# Nanobody variants against a SiaC family protein

The target was a SiaC family regulatory phosphoprotein domain-containing protein from Salinivirgaceae.

Target sequence: MSIYIHEPTSDLPSITLDSRTGTFEIGGTSFPEDAHEFFKPVLEWIDEFMEDPLDELCLCFKLTYYNTSSSKIIHTIFEKFEELYDKGYAITIEWYHDAEDEDMYESGLAYKERIDIPFEIIEM

Starting nanobody, numbered sequentially rather than by an antibody scheme: QVQLQESGGGLVQPGGSLRLSCAASGSIVSLYLMGWYRQPPGKQREWVATILTSGRLLYADSVKGRFAISRDNAKNTVYLQMNDLKPEDTAVYYCNAIRKGVKSWGQGTQVTVSS

Folding the sequences together gives this model.
């Protein structure tokens, strides 16, 4: 599966995953009732990508809000890509936050502390 | 494979500057994602800056505006210009190179920021 797209709702994020162009983007609000079920296609896409990865990939997170269960999924996503990074694939992470959103900024710092992947926090 | 040698470390006063060099041999730096990491005394190694094969630059929040990574393809060398140095920048600085299943590290150069 080379592309996965989810259009955003008030409670669910936008998602664009394209293995041909190296696009990995998640944005908006993530408040799913069942985060494991909602993100299952994303995790399956990642597992498929990991079988034949691109040389470089930027993970782009433009979230404005996410709940605790989504936070666990985000940790799982970073763990999977950390395995690729450790094997010598050029993975980078961009974590965006609105200028006045201290909570999203601090969330980015918290994720960055746990990983060895280049992780840039970017003010929008 | 690519082999990396860091240089340019030393002792500097707070507010000072240093330029680190990462000289590569055995391959061409422009083919690799090139990065700088540092290990402060008694702490885990942390990411500092990266230059992508495209030339795009990424920085850790703690060094933005003070550090600049660059690549000189003619000299097959990557640099880290460090300005406005602070005691918390004291660390062993490592260069790395990443390309499709290969991850190479230099042996490191010590930077000490002390009055």
């Amino acid at each position: 599966m080379s592309i996965y797209i989810h259009e955003p709702t008030s409670d669910l994020p936008s998602i664009t995953l394209d293995s041909r162009t190296g696009t990995f983007e998640i944005g908006g609000t993530s408040f799913p009732e069942d985060a494991h079920e909602f993100f299952k296609p994303v995790l399956e896409w990642i597992d498929e990508f990991m079988e034949d990865p691109l040389d470089e990939l930027c993970l782009c997170f433009k979230l404005t809000y996410y709940n605790t269960s989504s936070s666990k999924i985000i940790h799982t996503i970073f763990e999977k890509f950390e395995e690729l990074y450790d094997k010598g694939y050029a993975i980078t992470i961009e974590w965006y936050h609105d200028a006045e959103d201290e909570d999203m900024y601090e969330s980015g710092l918290a994720y960055k502390e746990r990983i060895d992947i280049p992780f840039e926090i970017i003010e929008m | 494979q690519v082999q990396l040698q860091e240089s340019g470390g030393g002792l500097v006063q707070p507010g000072g500057s240093l330029r680190l060099s990462c000289a590569a041999s055995g391959s061409i730096v422009s083919l690799y994602l090139m990065g700088w990491y540092r290990q402060p005394p008694g702490k885990q190694r942390e990411w500092v800056a990266t230059i992508l094969t495209s030339g795009r630059l990424l920085y850790a929040d703690s060094v933005k505006g003070r550090f600049a990574i660059s690549r000189d393809n003619a000299k097959n060398t990557v640099y880290l210009q460090m300005n406005d140095l602070k005691p918390e920048d004291t660390a062993v600085y490592y260069c790395n190179a990443i390309r499709k299943g290969v991850k190479s590290w230099g042996q490191g150069t010590q930077v000490t920021v002390s009055s």

Every structure and outcome here came from a computed view of the interface, and none was measured.

## 1. p.Leu33Ile

Binder Leu33, in CDR1, rested against target Ala90. Its replacement by isoleucine was strongly disfavored by the calculation relative to the starting design. No reliable binding arrangement emerged, perhaps because branching next to the backbone fitted this site poorly.

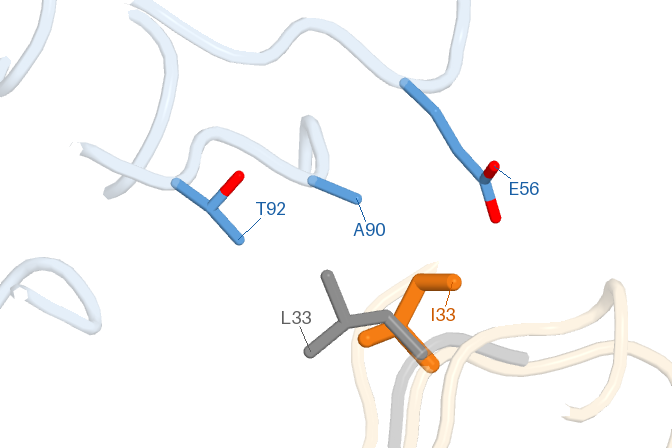
p.Leu33Ile, with the old side chain gray, the new one orange, and target Glu56, Ala90 and Thr92 blue. Each close-up shows one of several predicted models, with close polar atoms joined by dashes; only those that persist from model to model count as bonds in the text.

## 2. p.Lys100Arg

In CDR3, binder Lys100 lay against target loop residue Asp55. The calculation favored arginine, and this variant became the running best. Arg100 kept the contact and added a salt bridge to Asp55, suggesting that its broad guanidinium group reached the carboxylate more readily.

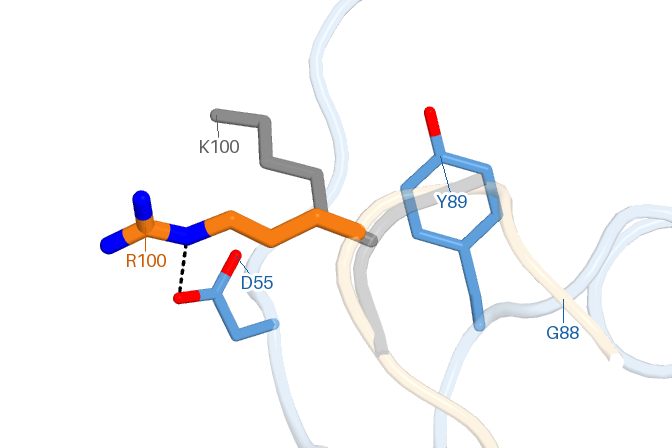
p.Lys100Arg beside target Asp55, Gly88 and Tyr89.

## 3. p.Leu33Arg

Arginine replaced the binder leucine that touched target Ala90. The variant was heavily disfavored and could not be placed confidently on the target. A charged group was probably costly beside alanine's nonpolar methyl.

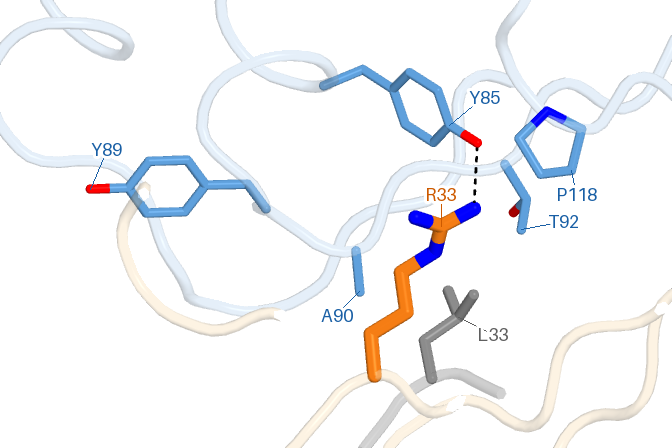
p.Leu33Arg with target Tyr85, Ala90 and Pro118.

## 4. p.Leu33Met

Binder Leu33, still against target Ala90, became methionine. Favored by the calculation, this mutation joined Arg100 in the running best. Met33 also touched Ala90, so no new partner explained the gain; its flexible, unbranched chain may simply have fitted better.

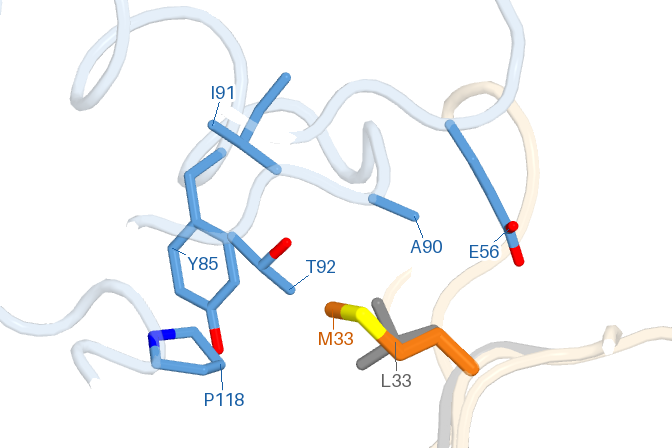
p.Leu33Met near target Ala90, Ile91 and Thr92.

## 5. p.Leu58Tyr

Binder Leu58, in CDR2, lay across target strand residues Thr92 and Glu120. The calculation was about indifferent to tyrosine, so leucine stayed. Tyr58 kept both partners and hydrogen-bonded to target Glu94, while binder Leu52 met target Glu56. The cost of removing water from polar groups may have offset these additions.

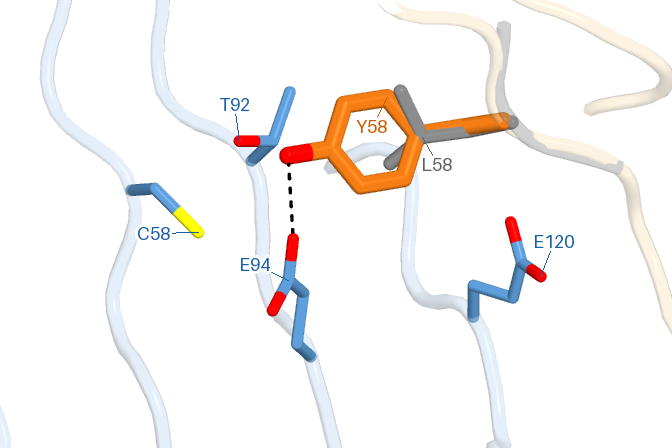
p.Leu58Tyr with target Thr92, Glu94 and Glu120.

## 6. p.Met33Ala

Binder Met33, in contact with target Ala90, was shortened to alanine. The calculation strongly disfavored this. Ala33 only grazed target Glu56 and Ala90; binder Leu52 gained contact with Glu56, but binder Asp61 no longer packed against target Tyr105. A methyl group was probably too small to fill the space.

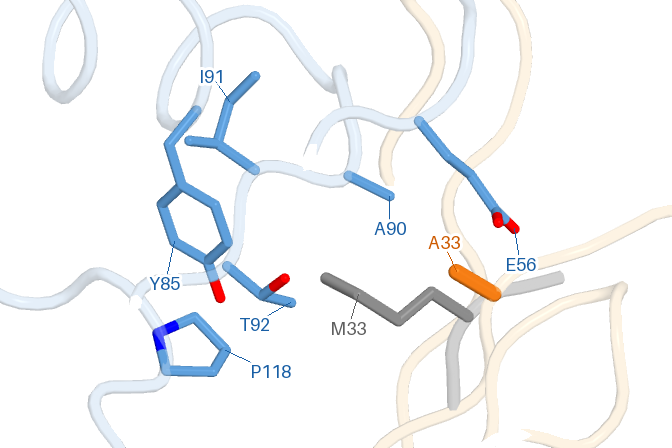
p.Met33Ala near target Glu56, Tyr85 and Ala90.

## 7. p.Thr53His and p.Gly101Val

Binder Thr53, in CDR2, touched and hydrogen-bonded to target Glu56, while CDR3 Gly101 shared a backbone hydrogen bond with target Gly88. Changing both was sharply disfavored, leaving no dependable model of the complex. Histidine might have disrupted the Glu56 bonds, or valine strained the loop, but the effects could not be separated.

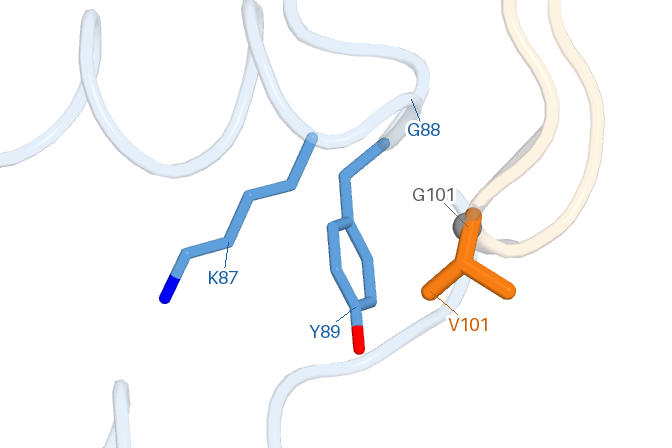
p.Gly101Val beside target Lys87, Gly88 and Tyr89.

## 8. p.Leu58Arg and p.Ile98Leu

Binder Leu58 contacted target Thr92 and Glu120, and CDR3 Ile98 nestled against target Tyr85, Gly88, Tyr89 and Ala90. The calculation heavily disfavored the double mutation and found no convincing placement. Either the new charge or the shifted branch could have spoiled the fit.

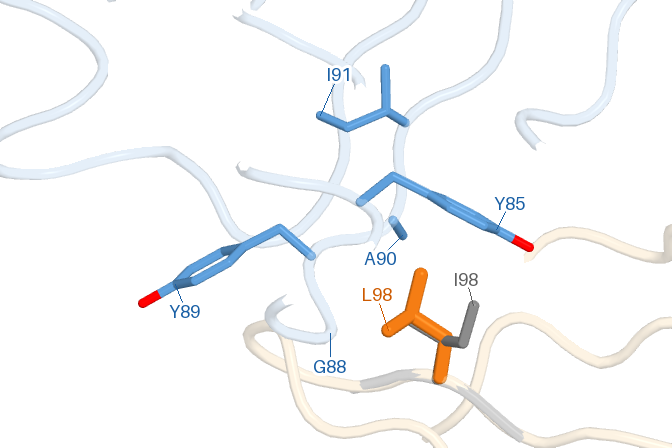
p.Ile98Leu laid onto the earlier design's pose, with target Tyr85, Gly88, Tyr89 and Ala90.

## 9. p.Gly101Gln

Glutamine replaced binder Gly101, the backbone partner of target Gly88. The result was essentially neutral, and glycine was retained. Gln101 preserved the backbone bond and both touched and hydrogen-bonded to target Tyr89, but binder Arg100 lost its packing against target Asp55. Gain and loss plausibly cancelled.

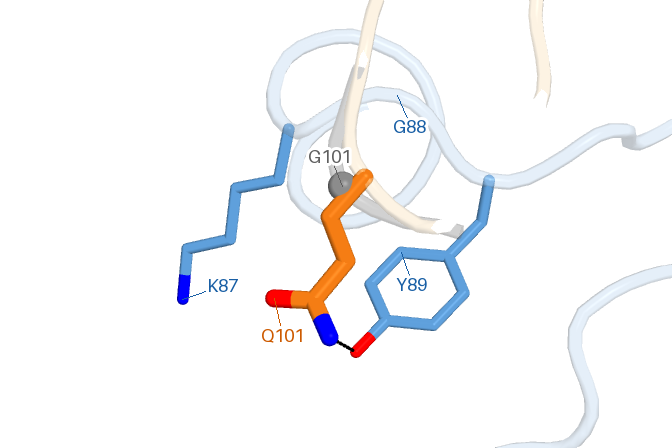
p.Gly101Gln with target Lys87, Gly88 and Tyr89.

## 10. p.Arg99Pro

Binder Arg99, in CDR3, only brushed target Gly88. Proline there was strongly disfavored by the calculation, and the binding arrangement became uncertain. By restricting the backbone and removing its amide hydrogen, proline may have distorted the loop carrying binder Ile98 and Arg100.

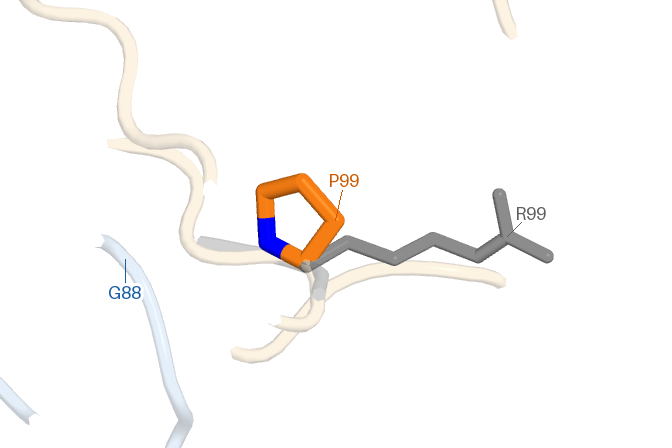
p.Arg99Pro laid onto the earlier design's pose, near target Gly88.

## 11. p.Leu58Val

Binder Leu58, spanning target Thr92 and Glu120, became valine. The calculation disfavored it by a wide margin. Val58 reached only Glu120, suggesting that it was too short. Binder Arg56 gained a salt bridge to Glu120, but binder Trp47 lost contact with that residue, and binder Asp61 parted from target Tyr105.

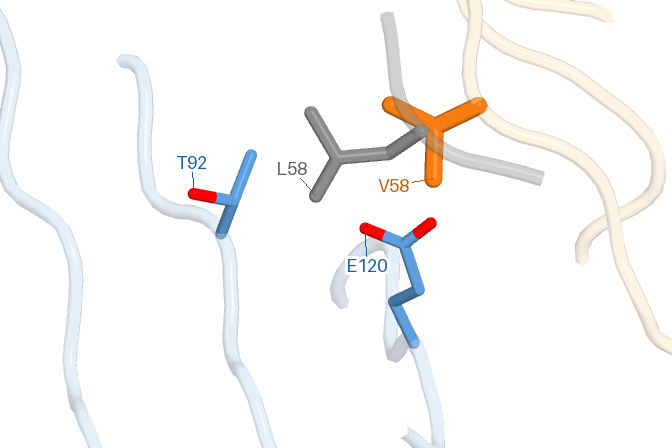
p.Leu58Val beside target Thr92 and Glu120.

## 12. p.Gly101Arg

Binder Gly101, bonded through its backbone to target Gly88, was changed to arginine. Neither clearly favored nor disfavored, the variant was not carried forward. Like glutamine, Arg101 kept the backbone bond and added packing and a hydrogen bond with target Tyr89, while binder Arg100 stopped packing against target Asp55. The trade again appeared even.

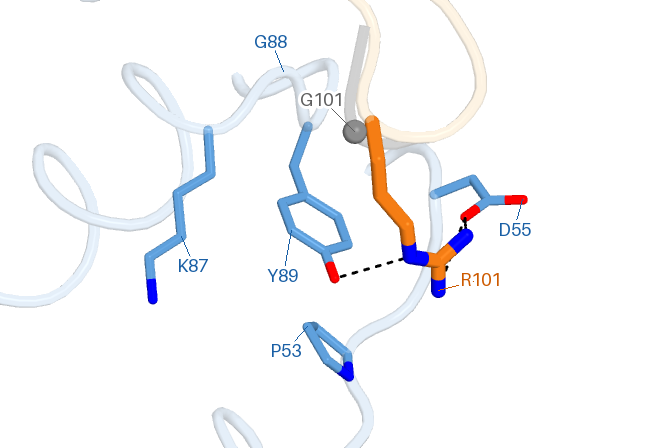
p.Gly101Arg with target Asp55, Gly88 and Tyr89.

## 13. p.Leu58Phe

Phenylalanine took the place of binder Leu58 over target Thr92 and Glu120. It was strongly disfavored. Phe58 kept both contacts and added target Glu94, so the contacts alone did not explain the drop. Possibly a ring beside these glutamates needed tyrosine's hydroxyl to compensate for shielding them from water.

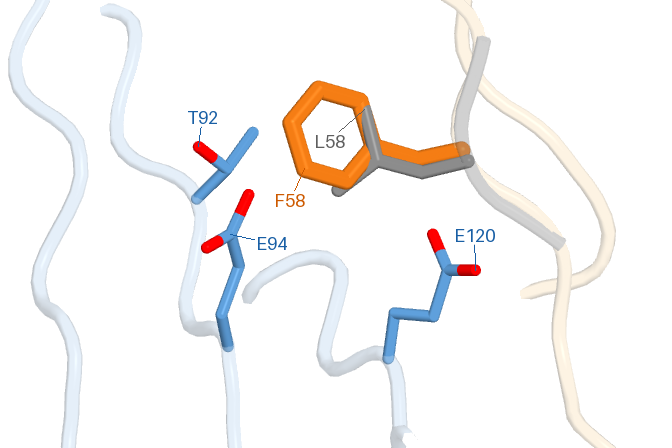
p.Leu58Phe near target Thr92, Glu94 and Glu120.

## 14. p.Tyr32Lys and p.Tyr59His

Binder Tyr32, in CDR1, had no consistent target contact, and CDR2 Tyr59 only skimmed target Glu120. The pair of mutations was favored by the calculation, and both entered the running best.

Lys32 lay against target Asp55 and formed a salt bridge with it, whereas His59 remained peripheral. Binder Leu52 and Arg100 gained contacts with target Glu56 and Tyr89, respectively, and binder Thr53 lost a hydrogen bond to Glu56. Added positive charge beside the acidic loop was a plausible reason, although neither mutation was tested alone.

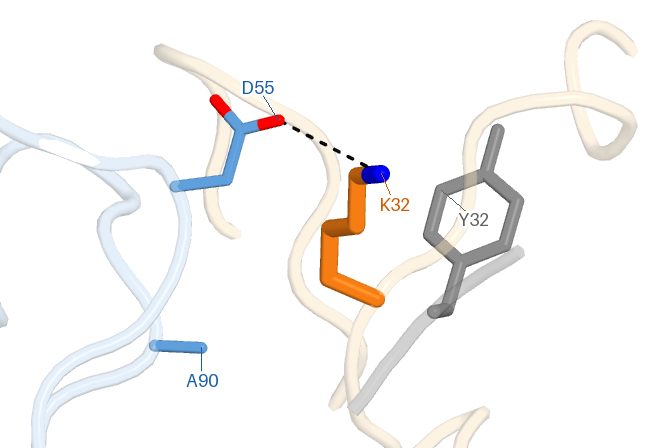
p.Tyr32Lys with target Asp55 and Ala90.

## 15. p.Leu58Tyr

On the updated running best, tyrosine again replaced binder Leu58 against target Thr92 and Glu120. The calculation showed no real preference, and leucine remained. Tyr58 touched target Thr92, Glu94 and Glu120, hydrogen-bonding to the first two. The backbone of binder His59 bonded to Glu120, but binder Leu52 left target Glu56. The new bonds may merely have replaced bonds to water.

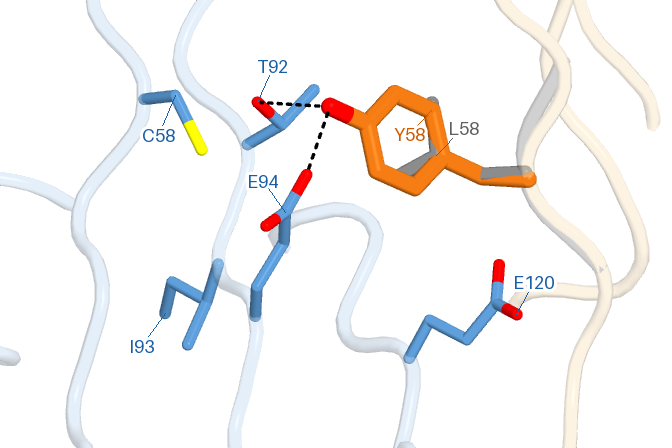
p.Leu58Tyr beside target Thr92, Glu94 and Glu120.

## 16. p.His59Gly

Binder His59, in marginal contact with target Glu120, was reduced to glycine. This variant was disfavored, although Gly59 made a backbone hydrogen bond to Glu120. Glycine's flexibility may have loosened a segment that histidine or tyrosine supported.

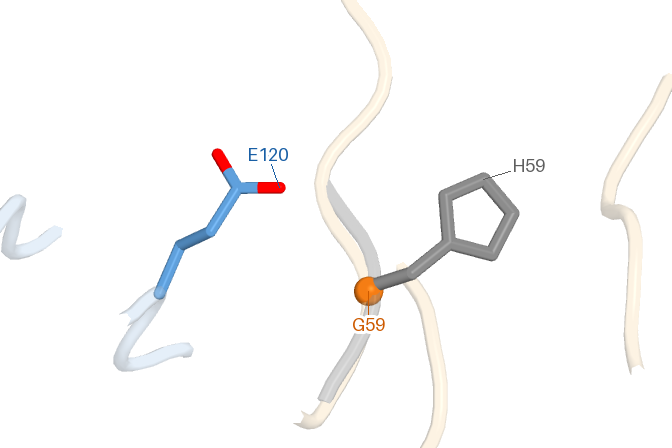
p.His59Gly near target Glu120.

## 17. p.Lys103Arg

Binder Lys103, in CDR3, leaned on Tyr85 and formed a salt bridge with Asp86, both in a target helix. Arginine was heavily disfavored by the calculation, with no trustworthy complex predicted. Since the charge was unchanged, the bulkier end group was the likely problem.

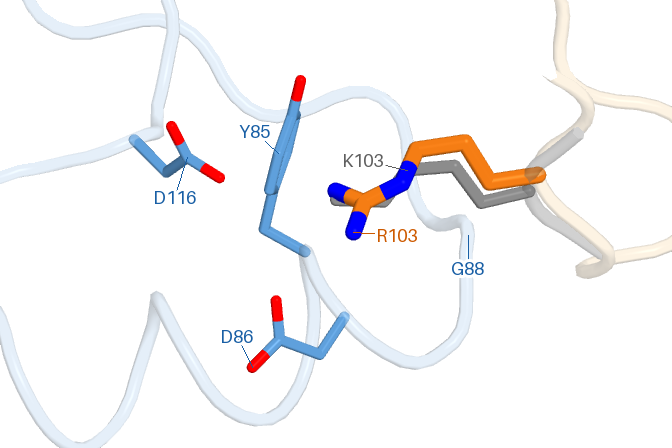
p.Lys103Arg with target Tyr85, Asp86 and Asp116.

## 18. p.Leu58Tyr and p.Ile98Val

Binder Leu58 touched target Thr92 and Glu120, while binder Ile98 covered target Tyr85, Gly88 and Tyr89. Together, the mutations were strongly disfavored. Tyr58 hydrogen-bonded to target Thr92 and Glu94 and reached Pro118. Val98 touched target Gly88, Tyr89 and Ala90 but missed Tyr85. Binder Trp47 and Leu52 also lost contact with target Glu120 and Glu56, respectively. Because Tyr58 alone had been neutral, shortening residue 98 was the likelier cause, at least in this combination.

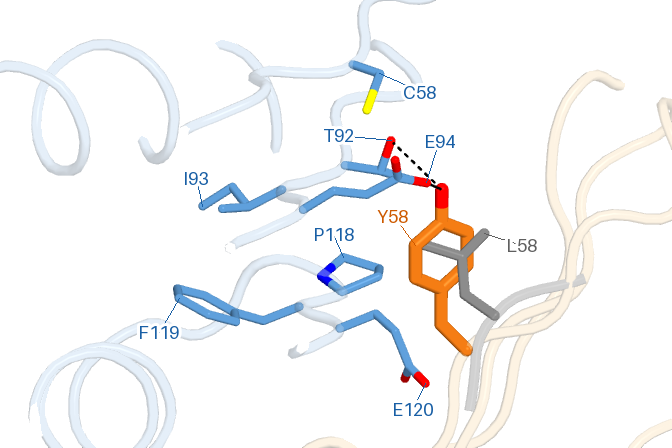
p.Leu58Tyr near target Thr92, Glu94, Pro118 and Glu120.

## 19. p.Met33Val

Valine replaced binder Met33 opposite target Ala90. The calculation sharply disfavored it and gave no secure placement. This echoed isoleucine, suggesting that the site tolerated branching beside the backbone poorly.

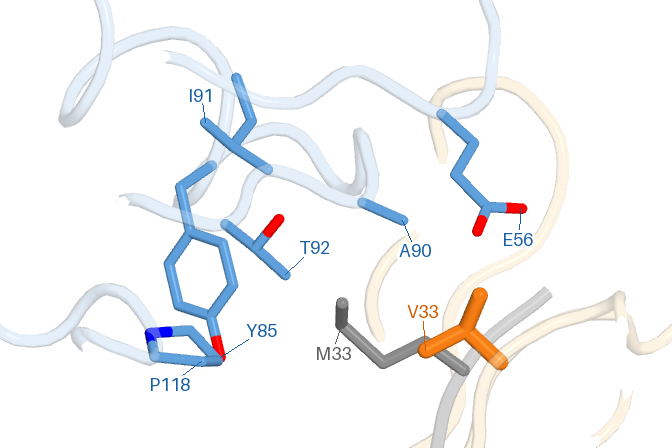
p.Met33Val with target Tyr85, Ala90 and Thr92.

## The final design

Variant 14 was the overall best, carrying p.Tyr32Lys, p.Leu33Met, p.Tyr59His and p.Lys100Arg. The calculation strongly favored it over the start and predicted its interface confidently.

Final sequence: QVQLQESGGGLVQPGGSLRLSCAASGSIVSLKMMGWYRQPPGKQREWVATILTSGRLLHADSVKGRFAISRDNAKNTVYLQMNDLKPEDTAVYYCNAIRRGVKSWGQGTQVTVSS

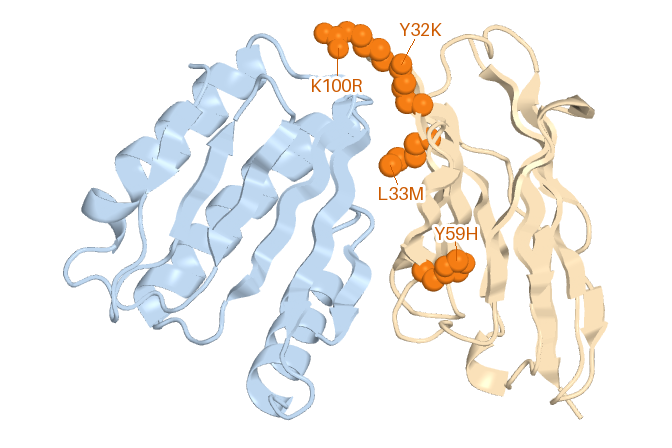
The final complex, with the target pale blue, the binder pale orange and side chains differing from the start as orange spheres.

## What the predictions favored

The predictions favored positive binder side chains facing the target's acidic loop: Arg100 paired with Asp52 and Asp55, and Lys32, introduced together with His59, paired with Asp55. Against target Ala90, binder position 33 preferred a long nonpolar chain, with methionine ahead of leucine. Position 58 suited leucine or, about equally, tyrosine. Binder Ile98 and Lys103 were best retained around target Tyr85, while glycine, glutamine and arginine at 101 all preserved the backbone bond to target Gly88.

Binder residues that were never varied also carried the modelled interface. Aromatic Tyr37 met target Tyr85 and Asp116, and Trp47 covered target Pro118 to Glu120. Binder Arg45, Arg56 and Lys64 paired with target carboxylates, and binder Asp61 bonded to target Tyr105.

The predictions argued against tiny, charged or beta-branched residues at binder position 33, valine or phenylalanine at 58, glycine at 59, proline at 99, arginine at 103 and probably valine at 98. Overall, they favored complementary charge and closely fitting side chains, while extra hydrogen bonds alone were not enough.